# Minibinder variants against an Actinomycetes 2Fe-2S iron-sulfur cluster binding domain-containing protein

Target sequence: MAIVTVDPSGEEIYLPADQTVLGGLYAAGYAYTIGCRRGGCGVCKVDLLEGGVTYDHPVADDVLSREERQEGVCLTCRAVPDGDITVRFRSGSLRLVQPLLRSLNEKSRLQAAASAPQPKE

Starting binder: MILRVDGKDYEIYYVEPSDKKYISYYAEIKRDGKDYHAYFTYKGYVYIYDKNGNYTKYSIKNVTLQ

Predicted structure:
């Protein structure tokens, strides 16, 4: 489980294990407007401001270059959070299209937070 | 949190994200002391199951949370 925070809005989205950043946003009721091309051709690149990601399958260097990886760019259609992360969208816009799914995401996040030990007296 | 569908109110007492490809959330819900569960799909459907596995499919457009 991971929390993805979207900068600058501060939206916090709770992702199940093994979910890509993009897949988790979609499942939580969001959509994004693809700038120059559709899908995973590179338009889903974001700045990874905090935290890390993994890729289950190799990503070609002509899709995500070594320089981009060093600068903290991640490919949201393929990147799986490794713990909590913060991202900033570069060229697309993120919009909430299914508020009901967003509400369920928030409840699941609050439930996970409530399972933590209570503060001492 | 109350799930209202088809004129019925279900209390959602547990919800978790699903790792299944077409399912966004699984929820455990209750109405009149009876347990049900629900699947919410990213395509905009809700499936409500009783204890025996009988289910009804609803469009999310006809469902509200309170």
């Amino acid at each position: 489980m991971a929390i993805v925070t979207v900068d600058p809005s501060g939206e916090e989205i709770y992702l199940p294990a093994d979910q890509t950043v993009l897949g988790g946003l979609y499942a939580a009721g969001y959509a994004y407007t693809i700038g120059c091309r559709r899908g995973g051709c590179g338009v889903c690149k974001v700045d990874l401001l905090e935290g890390g990601v993994t890729y289950d399958h190799p990503v070609a260097d002509d899709v995500l270059s070594r320089e981009e990886r060093q600068e903290g760019v991640c490919l949201t259609c393929r990147a799986v959070p490794d713990g909590d992360i913060t991202v900033r969208f570069r060229s697309g816009s993120l919009r909430l299209v299914q508020p009901l799914l967003r509400s369920l995401n928030e409840k699941s996040r609050l439930q996970a937070a409530a399972s933590a030990p209570q503060p001492k007296e | 949190m109350i799930l209202r569908v088809d004129g019925k109110d279900y209390e959602i007492y547990y919800v978790e994200p699903s790792d299944k490809k077409y399912i966004s959330y699984y929820a455990e819900i209750k109405r009149d002391g009876k347990d049900y569960h629900a699947y919410f799909t990213y395509k905009g459907y809700v499936y409500i199951y009783d204890k025996n596995g009988n289910y009804t499919k609803y469009s999310i457009k006809n469902v509200t949370l309170q």

All structures and binding outcomes below are computed predictions, with no affinity measurements behind them.

## Tyr25Asp

Tyr25Asp ranked lower than the starting design, which served as the first baseline. From the binder's third strand, Tyr25 had packed against the target's helical Leu101, Leu104 and Asn105 and hydrogen-bonded to Asn105. The variant could not be placed reliably, plausibly because a short, charged side chain cannot cover those leucines.

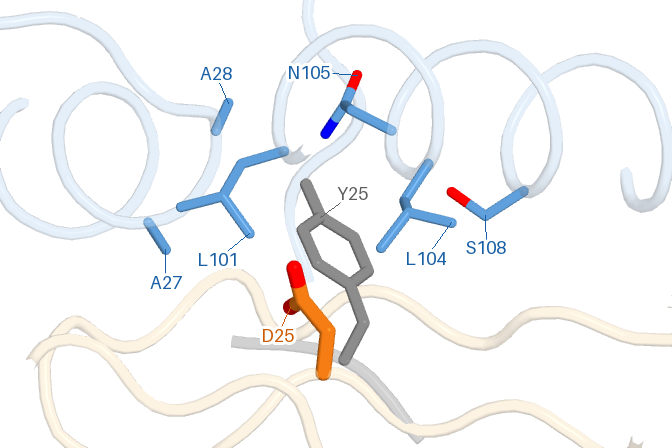
Tyr25Asp on the earlier pose, with the old side chain gray, the new one orange, and target residues including Leu101, Leu104 and Asn105 blue. Only one of the repeated predictions is pictured each time, with dashes for its possible hydrogen bonds; the text follows the consensus of the predictions, so the two can differ.

## Tyr14Leu/Pro17Glu/Tyr25Ile

Tyr14Leu/Pro17Glu/Tyr25Ile was a poorer predicted binder, with an uncertain pose. Binder Tyr14 had only grazed target Lys107 and Gln111, whereas Pro17, in the same second strand, had rested against target Met1, Tyr14, Pro16 and Ser108. Isoleucine at 25 kept nonpolar character but lacked tyrosine's ring and hydroxyl. The mutations' effects could not be separated.

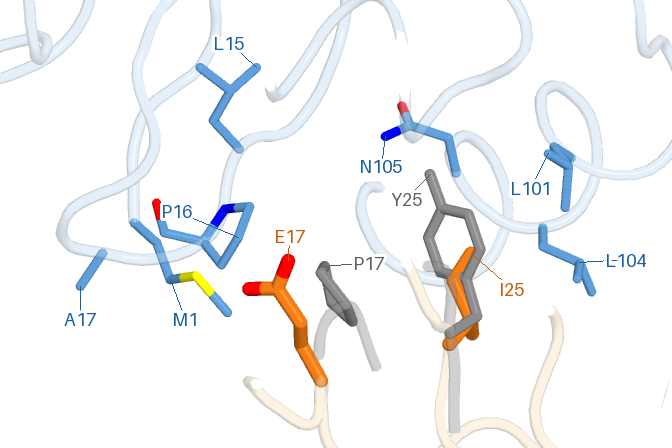
Tyr25Ile and Pro17Glu on the earlier pose, with target Met1, Pro16, Leu101, Leu104 and Asn105.

## Met1Phe/Glu16Asp

Met1Phe/Glu16Asp also ranked lower and yielded no dependable pose. The binder's Met1 had lain along target Lys107, while Glu16 had just brushed target Ser108. A rigid ring may follow a lysine side chain less readily than flexible methionine, although neither mutation was tested alone.

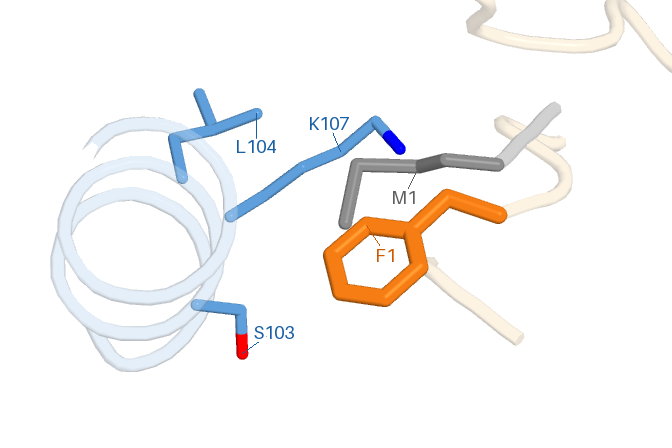
Met1Phe beside target Ser103, Leu104 and Lys107.

## Val63Glu

Val63Glu left the ranking essentially unchanged. The loop valine had packed on target Leu100, but glutamate made no persistent contact. Binder Ile60 also lost target Leu101, and binder Leu65 lost target Leu104, suggesting that these contacts were individually dispensable. The baseline was kept.

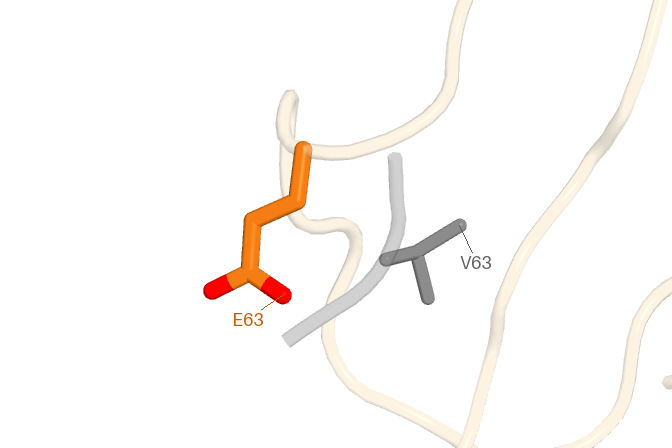
Val63Glu, with the old binder laid onto the new pose and no target residue close enough to draw.

## Val15Ile/Phe40Tyr/Val63Tyr

Predicted binding was poorer with Val15Ile/Phe40Tyr/Val63Tyr, and the pose was unresolved. Val15, in the second strand, had fitted against target Leu104, Lys107 and Ser108, with a backbone hydrogen bond to Gln111. Phe40, in the fourth, had covered target Leu100 and Leu104, with Val63 also on Leu100. Every replacement was larger, so crowding was a possible cause.

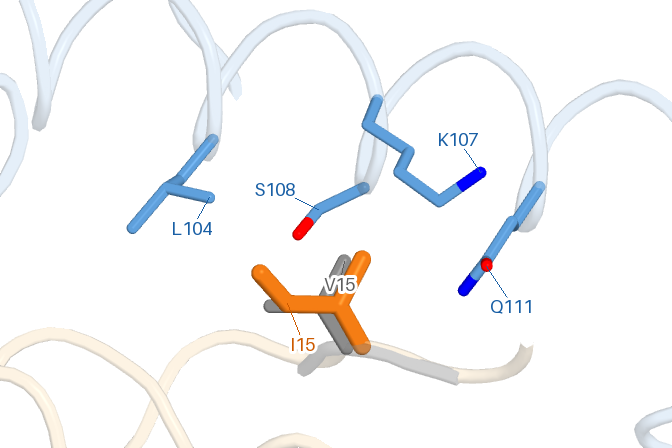
Val15Ile among target Leu104, Lys107, Ser108 and Gln111.

## Ser24Val

Ser24Val ranked higher and became the baseline. The third-strand serine had packed on target Ala27 and hydrogen-bonded to its backbone. Valine kept only the packing. Its nonpolar surface may have suited alanine better, and its branched side chain generally favors strands.

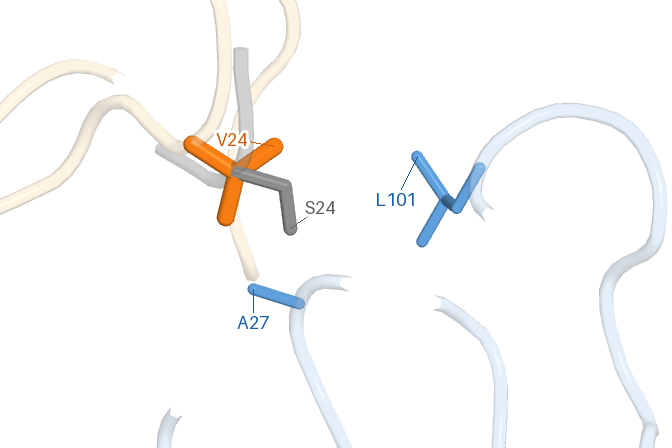
Ser24Val near target Ala27 and Leu101.

## Glu16Met

Glu16Met made no appreciable difference to the ranking and was not retained. Both side chains only skimmed target Ser108, consistent with a strand position where charge mattered little.

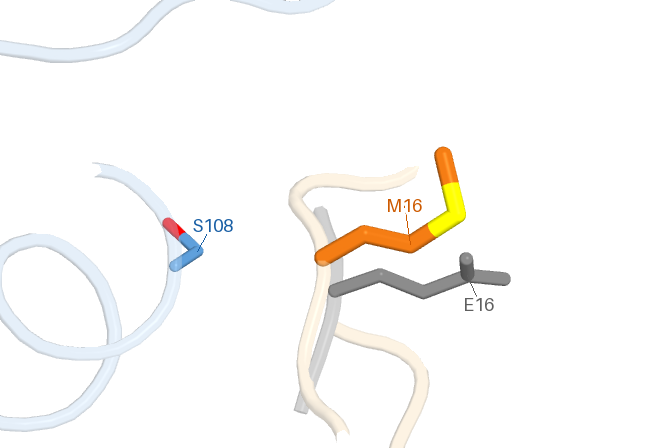
Glu16Met beside target Ser108.

## Glu28Asn

Glu28Asn likewise ranked level with the baseline, which stayed in place. Neither residue at this third-strand position engaged the target consistently, so there was probably little to gain or lose.

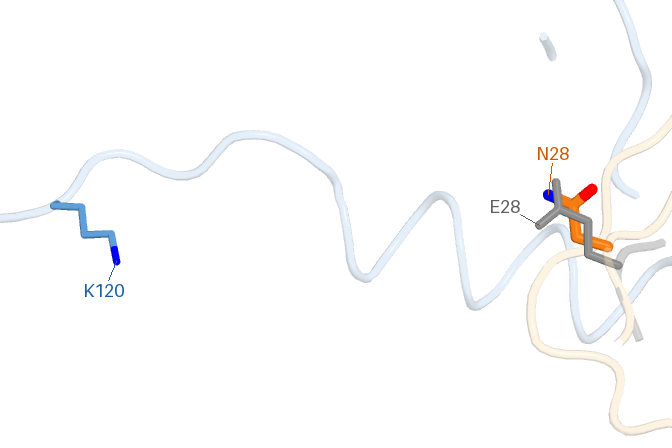
Glu28Asn with target Lys120.

## Ile12Arg/Phe40Ile

Ile12Arg/Phe40Ile was a much poorer predicted binder, lacking a credible pose. Ile12, in the second strand, had packed on target Lys107, where arginine would bring like charges together. Isoleucine at 40 offered less surface than phenylalanine for target Leu100 and Leu104. Either change could have contributed.

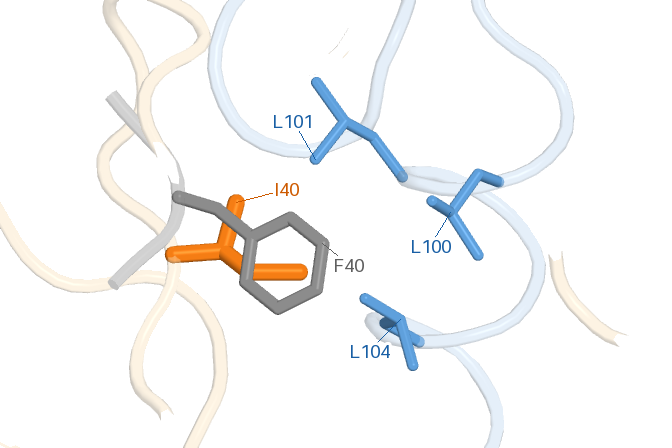
Phe40Ile facing target Leu100, Leu101 and Leu104.

## Tyr14Gln/Pro17Asn

Tyr14Gln/Pro17Asn ranked far lower, again without a reliable pose. Binder Tyr14 had been marginal to the interface, while Pro17 had nestled against target Met1, Tyr14, Pro16 and Ser108. Loss of the proline ring was therefore the likelier cause, though it was not isolated here.

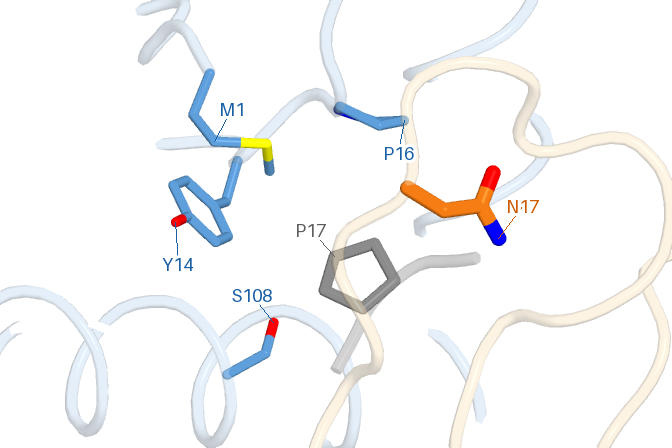
Pro17Asn on the earlier pose, with target Met1, Tyr14, Pro16 and Ser108.

## Leu65Ala

With Leu65Ala the ranking held steady, and the baseline was unchanged. Leucine in the binder's last strand had packed on target Leu100 and Leu104, while alanine scarcely reached Leu100. Binder Phe40 also lost Leu100, but binder Met1 gained Leu104, perhaps compensating.

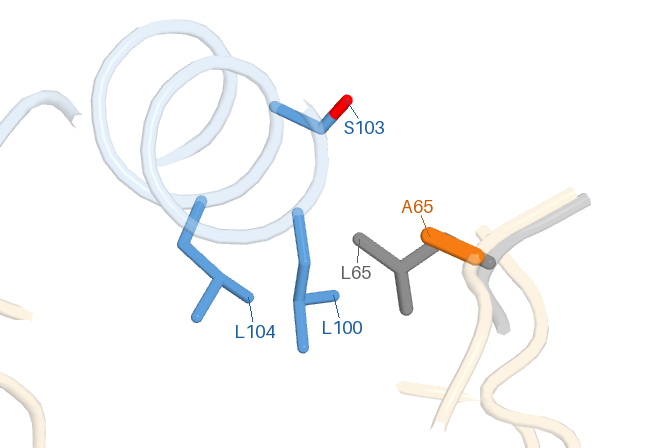
Leu65Ala near target Leu100, Ser103 and Leu104.

## Tyr25Trp/Phe40Met

Tyr25Trp/Phe40Met ranked lower and could not be positioned with confidence. In this baseline, Tyr25 packed on target Ala27, Leu101, Leu104 and Asn105, hydrogen-bonding to Asn105 and the Ala27 backbone. Bulkier tryptophan may not have reproduced that arrangement, and methionine removed the Phe40 ring from the target's leucines. Their separate effects remained unknown.

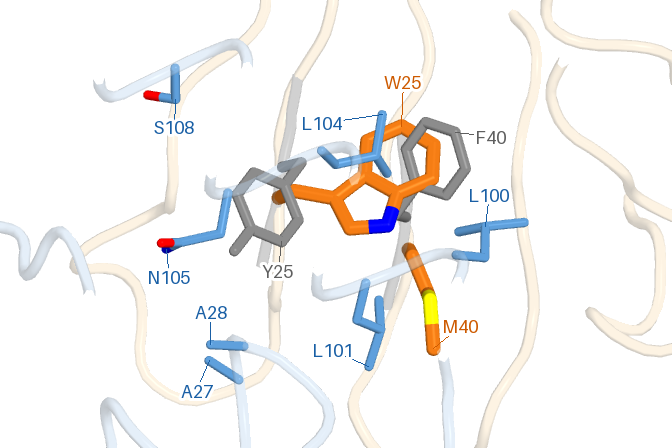
Tyr25Trp and Phe40Met with target residues including Ala27, Leu100, Leu101, Leu104 and Asn105.

## Ser18Ile/Asp19Lys

Ser18Ile/Asp19Lys was a far better predicted binder and was carried forward. At loop position 18, isoleucine only grazed target Pro16, as serine had. Asp19 had made no lasting contact, whereas Lys19 packed on target Gln19 and hydrogen-bonded to the backbone of target Asp18. The charge reversal may also have relieved repulsion from that aspartate. The contacts pointed to lysine, but a contribution from isoleucine could not be excluded.

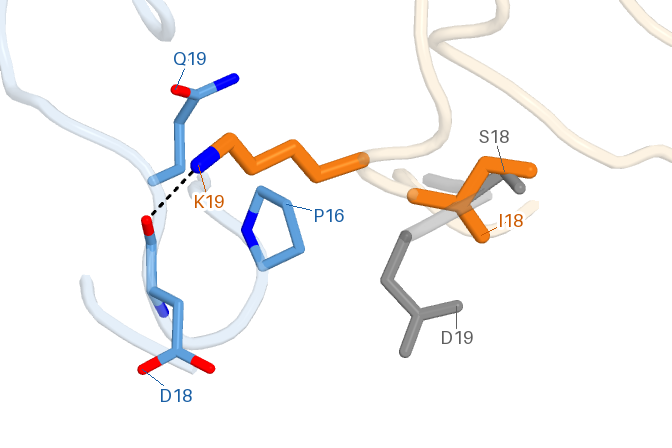
Asp19Lys and Ser18Ile beside target Pro16, Asp18 and Gln19.

## Pro17Met

Pro17Met alone ranked far below the new baseline. Methionine kept target Tyr14 and Pro16, lost target Met1, and added target Leu15 and Ser108. Binder Val15 lost target Ser108, while binder Tyr25 gained a hydrogen bond to the target's Asn105 backbone and binder Ile60 gained target Leu101. These contacts did not explain so large a drop; proline's compact shape or backbone restraint may have mattered more.

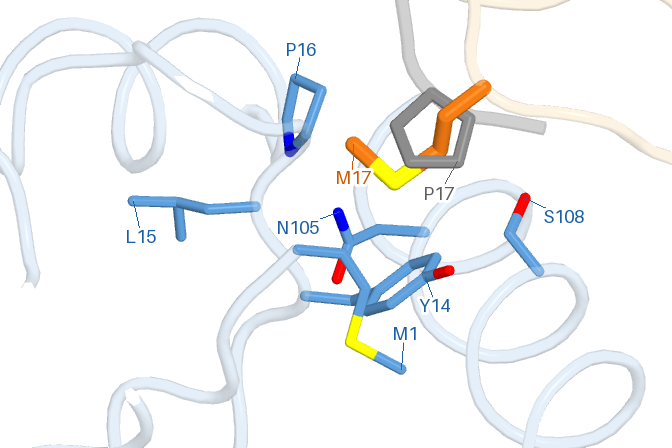
Pro17Met among target Met1, Tyr14, Leu15, Pro16, Asn105 and Ser108.

## Tyr22Asp/Tyr42Ile/Ile60Phe

Tyr22Asp/Tyr42Ile/Ile60Phe, all in loops, ranked higher and replaced the baseline. Position 22 made no stable target contact with either residue. Tyr42 had only brushed target Leu101, whereas Ile42 packed on target Tyr26. Phe60 extended isoleucine's contact with target Leu100 to Gln98 and Leu101. Broader nonpolar coverage plausibly helped, although no single mutation could be credited.

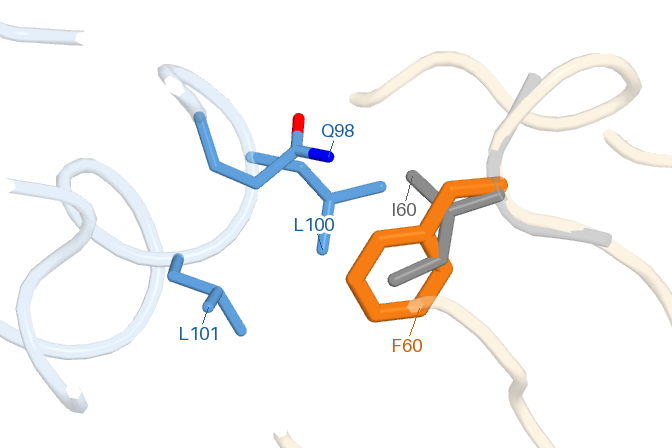
Ile60Phe against target Gln98, Leu100 and Leu101.

## Ile12Leu/Pro17Ser/Glu28Asp

Ile12Leu/Pro17Ser/Glu28Asp proved a much poorer predicted binder. Leu12 lost isoleucine's contact with target Lys107, and Ser17 exchanged proline's packing for glancing contacts with target Tyr14 and Ser108. Position 28 remained unengaged. Binder Met1 also lost target Ser103, Val15 lost target Leu104, and Lys19 lost its hydrogen bond to target Asp18. This widespread loosening fitted a role for proline in seating the strand, though the mutations were not separated.

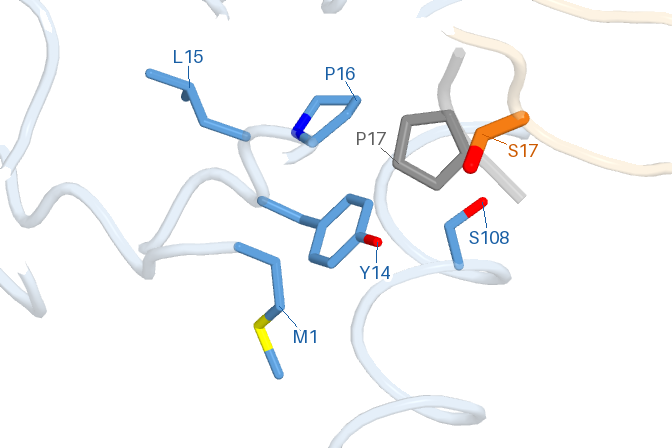
Pro17Ser with target Met1, Tyr14, Leu15, Pro16 and Ser108.

## Phe60Tyr

Phe60Tyr ranked about the same as the baseline and was not adopted. Both rings packed on target Gln98, Leu100 and Leu101, suggesting that the hydroxyl was tolerated but added little.

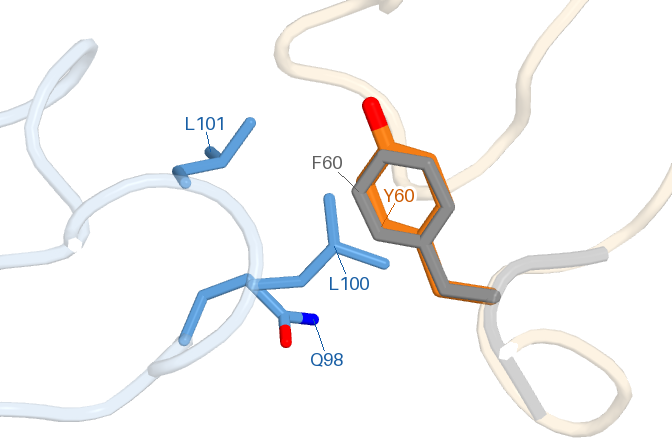
Phe60Tyr against target Gln98, Leu100 and Leu101.

## Final design

The best design carried Ser18Ile/Asp19Lys/Tyr22Asp/Ser24Val/Tyr42Ile/Ile60Phe. It ranked far higher than the starting binder, and its interface was predicted with confidence.

Final binder: MILRVDGKDYEIYYVEPIKKKDIVYYAEIKRDGKDYHAYFTIKGYVYIYDKNGNYTKYSFKNVTLQ

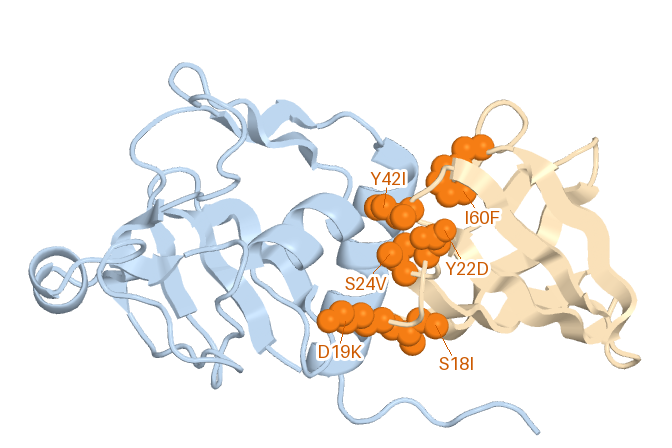
The final complex, with the target pale blue, the binder pale orange and the side chains changed from the start as orange spheres.

## What the predictions favored

The predictions favored nonpolar coverage of the target's helical Leu100, Leu101 and Leu104. Binder Tyr25 supplied a ring and hydrogen bonding to target Asn105 and Ala27, supported by Phe40 and by phenylalanine or tyrosine at 60. Binder Met1, Ile12 and Val15 lined target Lys107, with Val15 also hydrogen-bonding through its backbone to target Gln111.

Toward the target's N-terminus, the models preferred compact proline at binder position 17, against target Met1, Tyr14 and Pro16, and lysine at 19, introduced with Ile18, beside target Asp18 and Gln19. Small nonpolar side chains suited the target's Tyr26 and Ala27: valine at binder position 24 helped alone, and isoleucine at 42 was part of a favorable combination.

The clearest changes to avoid were Pro17Met and Tyr25Asp, each unfavorable alone. Every other variant replacing Pro17 or Tyr25 also ranked lower, as did all those altering binder Met1, Ile12, Tyr14, Val15 or Phe40, though these involved combined mutations. Binder positions 16, 28, 63 and 65 tolerated the single substitutions tested, without predicted benefit.